# Redesigning a nanobody against a mitochondrial translocase subunit

The target is a mitochondrial import inner membrane translocase subunit from Bacillariophyta.

Target sequence: MDASALASLTPEQKQAVMMQAQEQANQQVMTAMVESMTEKCFEKCAGVQGDRLDSKEQACLASCQDRFLDVRKAVQDSLEKRQGGM

Starting nanobody, numbered sequentially rather than by an antibody scheme: QVQLVETGGGLVQPGGSLRLSCTASGFLSDDDIVTWYRQAPGKQRELVAVIFPSIGLTNYTDSVRGRFTISRDNTKNMVYLQMNSLKPEDTAVYYCNVFADDSWGQGTQVTVSS

Co-folded model of the target and the binder:
Amino acid sequence: MDASALASLTPEQKQAVMMQAQEQANQQVMTAMVESMTEKCFEKCAGVQGDRLDSKEQACLASCQDRFLDVRKAVQDSLEKRQGGM
Amino acid sequence: QVQLVETGGGLVQPGGSLRLSCTASGFLSDDDIVTWYRQAPGKQRELVAVIFPSIGLTNYTDSVRGRFTISRDNTKNMVYLQMNSLKPEDTAVYYCNVFADDSWGQGTQVTVSS
């Protein structure tokens, strides 16, 4: 949907398009967050060793995942409240 | 690893305000994710707020949303938590921590009591 097509829409259609754009933007934020935090966890925990992680590196990743889940939950809850009031 | 030191806690009445500071003792990258956690007596440490500079995101747990504001001053290598409309249930030791860092500072005590 381009900008010139928006001018021909009813108010209800304009609101639906804006809500779809907001949902897509929220998903892009969630994706970027997951990708960035995953990268940081590996930077912290995974060394330059070969093809496998040792037990200390595996424990580091597990702890980093717990912190990842805390942040993800807060963001997810915030987005759900905005969309549904739930 | 960077070491973070929390300051600014204290005793405050309900409805009052405090501003916590988090000072880095080493290099803190401009895109480091910084979190505030808190731990009340007998409870597990819980997330309070996050600032995620690379995606322009700040966020909060539901119990503090609208009352607390996390912010970061890269020129001073500082992170802040402004706490307004404080309630007795906000009583806890508050910690700041870089995401993926396993070391925690001593924290700063916030006590909300009349």

All structures and binding outcomes here are computed predictions, not measurements.

## I33D+A100Y

What happens with aspartate at position 33 in the binder's CDR1 and tyrosine at 100 in CDR3? Predicted binding is far weaker. In the parent, Ile33 rests against target Lys40 and Ala100 against target Lys44. Aspartate might seem a natural partner for lysine, but no reliable bound structure emerges, and either replacement could be responsible.

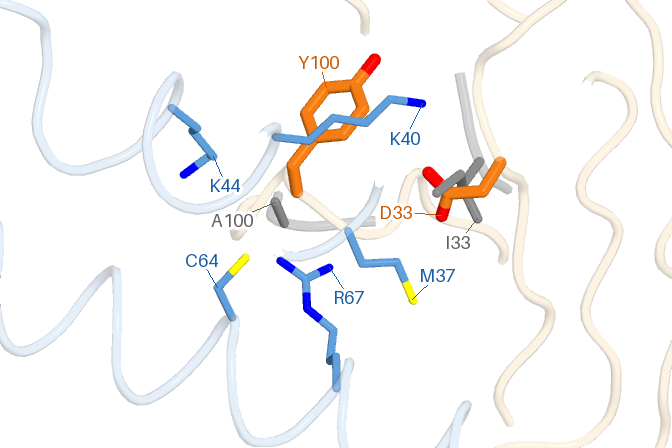
I33D+A100Y near target Lys40 and Lys44, with old side chains gray, new ones orange and target residues blue. Throughout, dashed lines are the polar contacts of just the one model drawn; only those that persist from model to model count as bonds in the text.

## I33Q

How does neutral glutamine fare at position 33 alone? It brings a large predicted loss. Ile33 lies against target Lys40, whereas the glutamine design cannot be placed with confidence. This suggests that the position needs a nonpolar side chain.

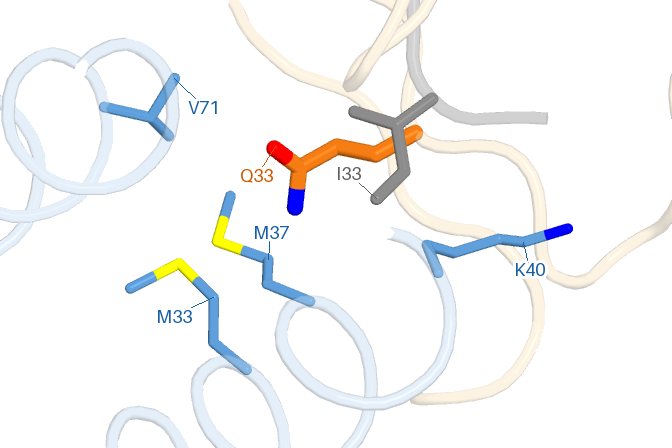
I33Q with target Met33, Met37, Lys40 and Val71.

## S54R

Does arginine in place of CDR2's Ser54 matter? Computed binding is essentially unchanged, so the parent stays. Serine grazes target Ser36, and arginine only brushes that residue and target Glu39. No salt bridge forms, perhaps because the position is too peripheral.

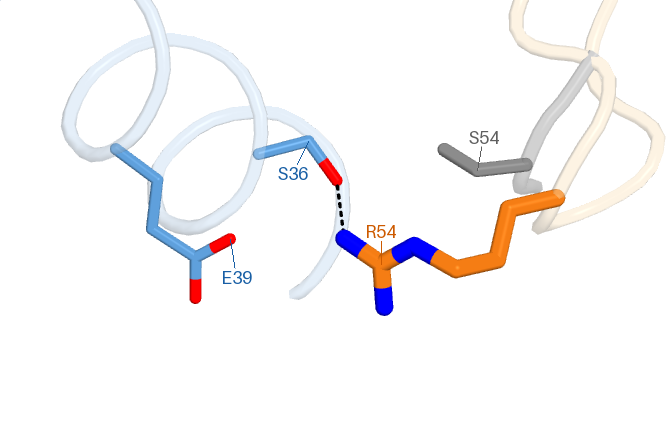
S54R beside target Ser36 and Glu39.

## N97Y+D101Y

What do two tyrosines in CDR3 do? Computed binding goes down. Asn97's hydrogen bond to target Arg67 gives way to packing against target Arg67 and Val71. Position 101 loses its backbone hydrogen bond to the same arginine and only skims target Lys44. The binder shifts, and the new packing apparently cannot repay the lost polar contacts.

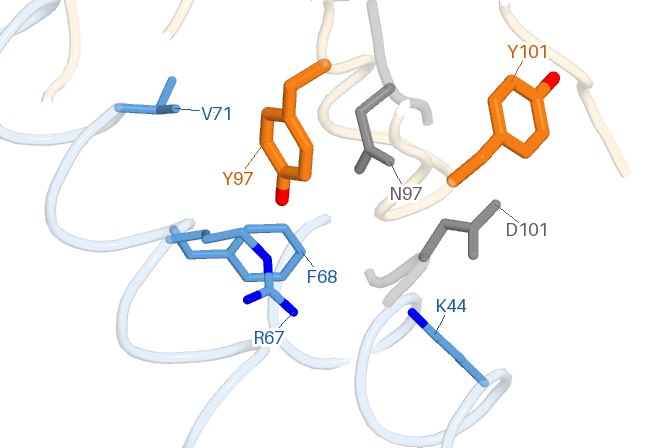
N97Y+D101Y with target Lys44, Arg67 and Val71.

## I33L

What if the binder's Ile33 becomes its isomer, leucine? Predicted binding is stronger, and this design becomes the parent. The side chain moves from target Lys40 to target Met37, a better match for a hydrocarbon, while binder Asp31 adds a backbone hydrogen bond to that lysine. Unlike aspartate and glutamine, leucine keeps the position nonpolar, and its branching probably fits better than isoleucine's.

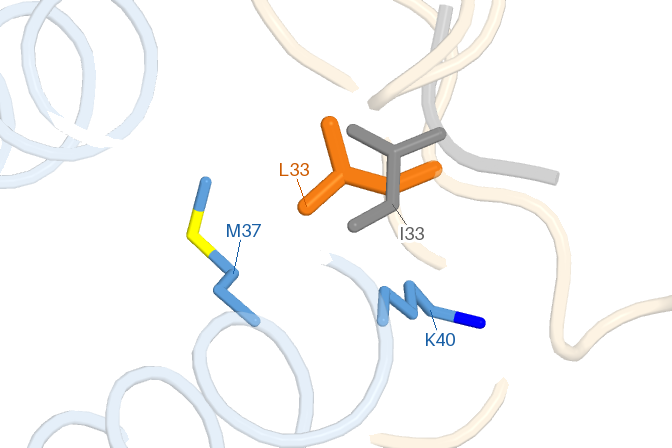
I33L with target Met37 and Lys40.

## F52I+T58A

How does CDR2 respond to isoleucine at 52 and alanine at 58? The result is a predicted loss. Phe52 lies against target Ser36 and Lys40, whereas Ile52 meets target Met33, and position 58 has no lasting contact in either design. Binder Asp31 loses its backbone hydrogen bond and binder Leu57 its packing on target Met33, which may explain the decline.

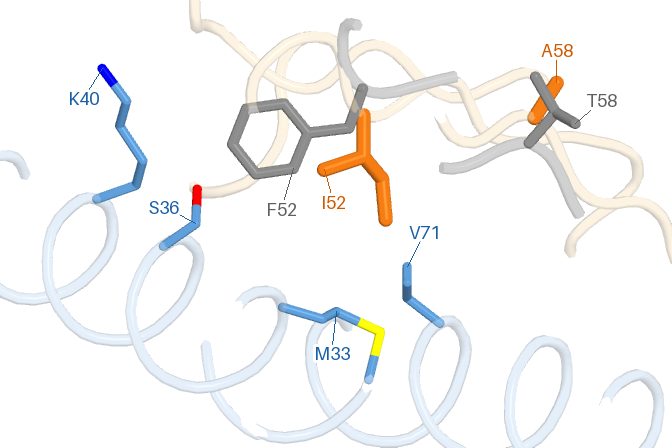
F52I+T58A with target Met33, Ser36 and Lys40.

## P53L

What follows when leucine replaces Pro53 in CDR2? Computed binding drops sharply. The proline has no stable contact with the target, and the new design yields no trustworthy complex, so contacts do not explain this. Proline restricts the backbone and may help shape this version of the loop.

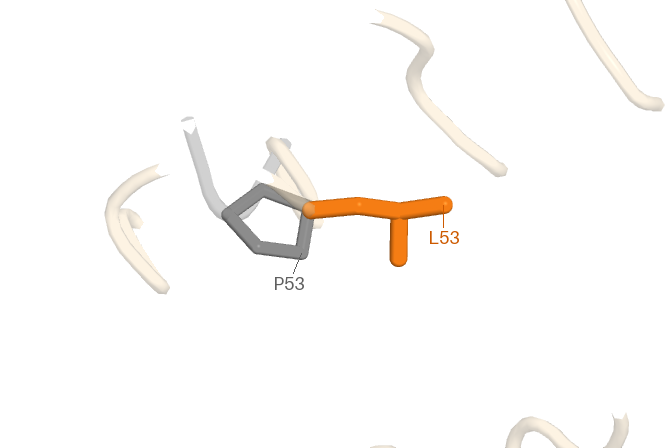
P53L laid onto the parent's pose, with no target residue close enough to draw.

## N97E

What does glutamate do at CDR3 position 97? Predicted binding is much weaker. Asn97 hydrogen-bonds to target Arg67, and although glutamate could in principle form a salt bridge there, no dependable pose appears. Together with the tyrosine design, this hints that the site suits a short, neutral polar group.

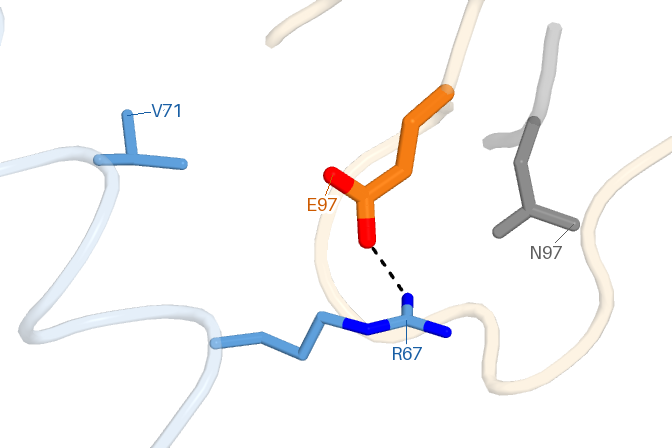
N97E near target Arg67 and Val71.

## F52G+P53L

What if leucine at 53 comes with glycine at 52? The pair gives a predicted gain and joins I33L in the parent. Phe52's packing on target Ser36 and Lys40 disappears, Gly52 only grazes target Met30 and Met33, and Leu53 has no steady partner.

The binder instead settles differently. Its Asp31 leaves target Lys40 for Met37, its Leu33 reaches target Val34, and its Tyr37 leans on target Arg67. Since P53L alone is a large predicted loss, glycine probably supplies room or flexibility that the leucine-containing loop needs.

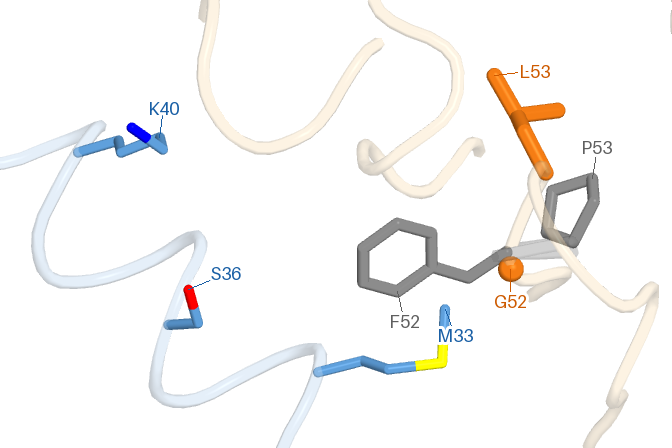
F52G+P53L with target Met33, Ser36 and Lys40.

## L57Y

How does tyrosine compare with leucine at CDR2 position 57? Computed binding falls steeply. Leu57 sits against target Asn26 and Val29, while tyrosine contacts target Asn26 and Met30 and hydrogen-bonds to target Glu23. However, binder Thr58 and Asn59 both lose their hydrogen bonds to target Gln27, so the ring may win its own bond at its neighbors' expense.

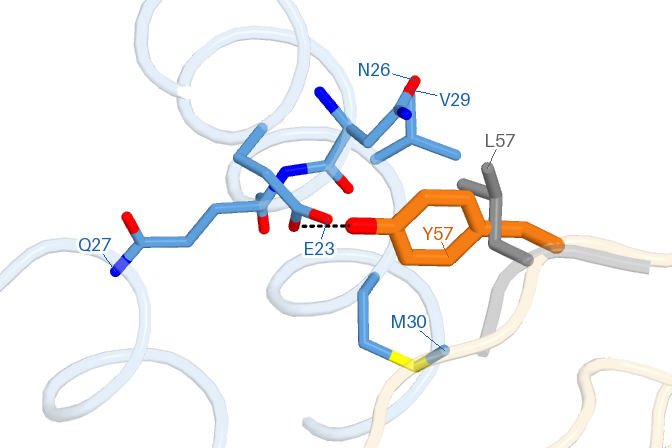
L57Y among target Glu23, Asn26, Gln27, Val29 and Met30.

## T58A+A100G

What comes of trimming both Thr58 in CDR2 and Ala100 in CDR3? A large predicted loss follows. Position 58 gives up its backbone hydrogen bond to target Gln27, and position 100 trades packing on target Met37 for faint contact with target Lys44 and Arg67. The binder shifts, drawing its Leu33 and Phe99 off target Val34. Lost nonpolar packing is a plausible cause, though neither replacement is tested alone.

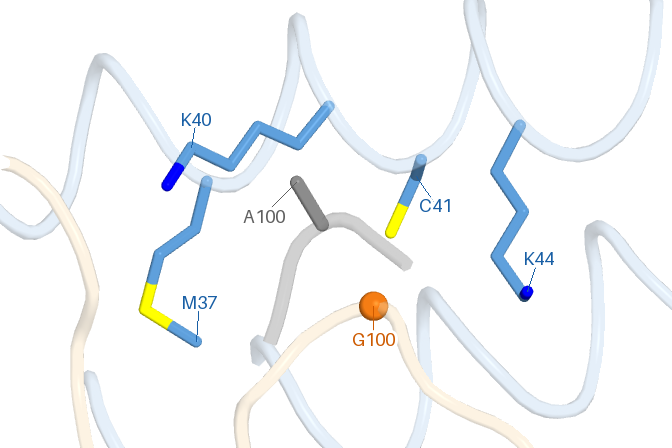
A100G with target Met37, Lys40, Cys41 and Lys44.

## D31W+A100M

And with larger side chains, tryptophan at 31 in CDR1 and methionine at 100 in CDR3? Predicted binding is far weaker. Both original residues touch target Met37, and the new design finds no convincing placement. Nonpolar groups generally suit methionine, but these two may crowd the site.

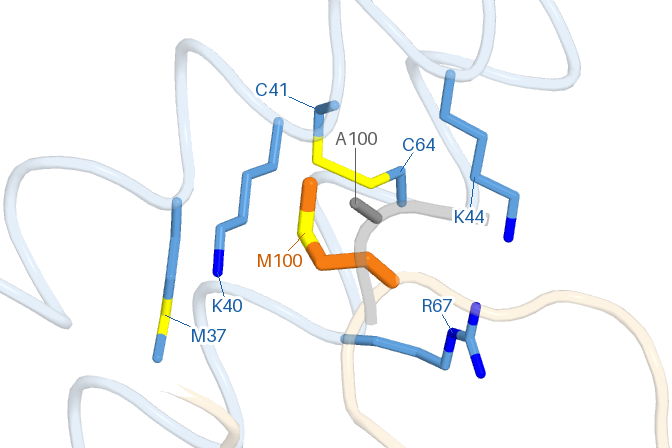
A100M with target residues including Met37, Lys44 and Arg67.

## D31E+F99Y

What is the effect of glutamate at CDR1 position 31 with tyrosine at CDR3 position 99? Computed binding holds about level, and the parent is kept. Glu31 touches target Met37 as aspartate does. Tyr99 retains phenylalanine's contacts with target Val34, Met37, Thr38, Arg67 and Phe68, adding hydrogen bonds to Thr38 and the Phe68 backbone. These may merely offset the cost of taking a hydroxyl out of water.

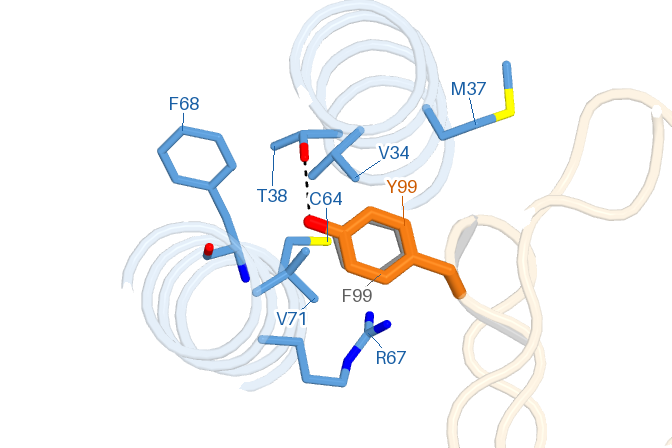
F99Y among target Val34, Met37, Thr38, Arg67 and Phe68.

## D101W

What if tryptophan replaces Asp101 in CDR3? The predicted loss is large. Aspartate forms a salt bridge with target Lys44, while tryptophan hardly reaches target Lys44 and Arg67. The design appears to surrender a charge pair without gaining useful packing.

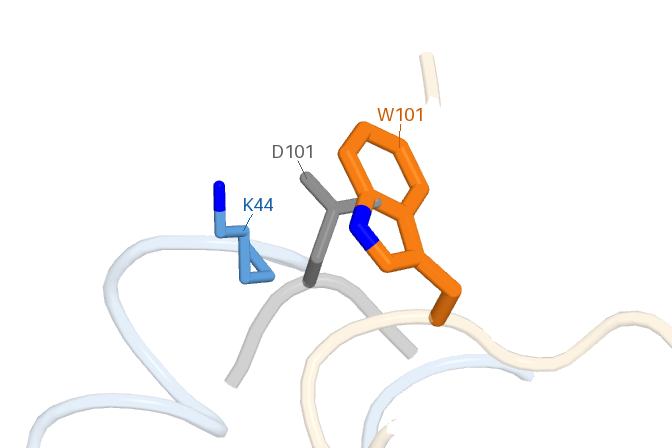
D101W beside target Lys44.

## D32L

How does leucine fare in place of CDR1's Asp32? Computed binding goes down a long way. Asp32 lies against target Met37, seemingly a good partner for leucine, yet no reliable complex results. The contacts leave this unexplained, though aspartate may support the loop's shape.

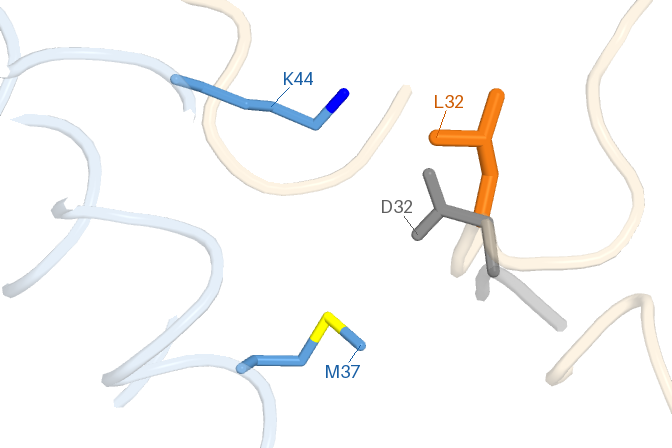
D32L with target Met37 and Lys44.

## F99M+D101Q

What happens when CDR3 takes methionine at 99 and glutamine at 101? Predicted binding weakens greatly. Compared with phenylalanine, Met99 gains target Val71 but loses target Val34 and Thr38. Neutral Gln101 cannot keep the salt bridge to target Lys44. Either change could matter, and the second echoes D101W.

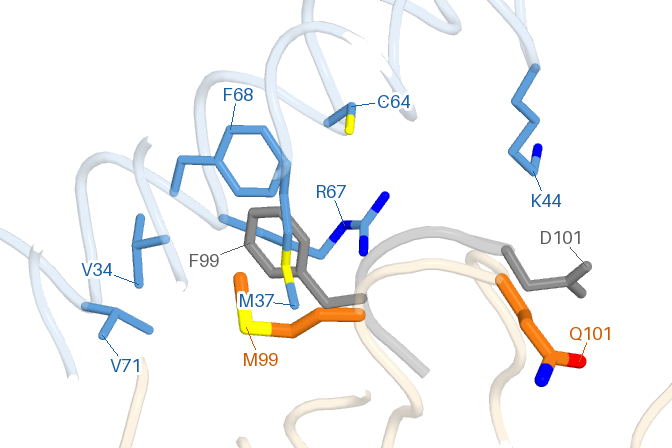
F99M+D101Q with target Val34, Met37, Lys44, Phe68 and Val71.

## N59W

What does tryptophan bring to CDR2 position 59? It produces a large predicted loss. Asn59 hydrogen-bonds to target Gln27 and Ser78 while resting on target Ala74 and Val75. Tryptophan extends that packing to target Met30 and Ser78 but makes neither bond, suggesting that the small amide is worth more here than added surface.

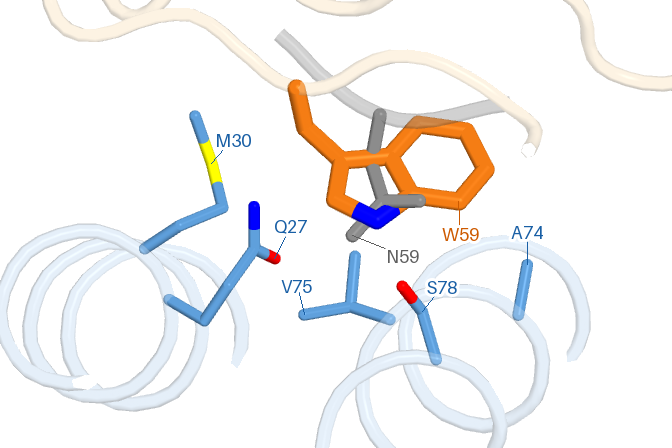
N59W among target Gln27, Met30, Ala74, Val75 and Ser78.

## The final design and what the target favors

The best design is I33L+F52G+P53L, with a confidently modelled interface and far stronger predicted binding than the start.

Final sequence: QVQLVETGGGLVQPGGSLRLSCTASGFLSDDDLVTWYRQAPGKQRELVAVIGLSIGLTNYTDSVRGRFTISRDNTKNMVYLQMNSLKPEDTAVYYCNVFADDSWGQGTQVTVSS

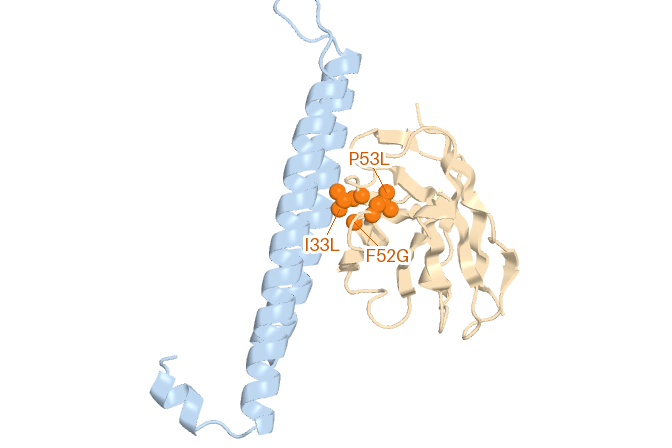
The final complex, with the target pale blue, the binder pale orange and side chains that differ from the start as orange spheres.

The predictions favor nonpolar packing around target Val34 and Met37, supplied by leucine at binder position 33, an aromatic ring at 99 and alanine at 100. Binder Leu47 and Val50 cover target Val71, and binder Leu57 meets target Val29. In CDR2, Gly52 and Leu53 are favored as a pair, apparently through loop shape.

Around this core, the predictions favor compact polar side chains. Binder Asn59 links target Gln27 and Ser78, binder Asn97 and Asp102 hold target Arg67, and binder Asp101 pairs with target Lys44. The framework contributes too, with Tyr37 bonding to target Asp70 and Trp104 lying against target Arg67.

They disfavor polar residues at binder position 33, leucine at 32, glutamate at 97, Leu53 beside Phe52, and bulky aromatics at 57, 59 or 101. Extra surface or an extra hydrogen bond seems a poor trade when it displaces the polar contacts already in place.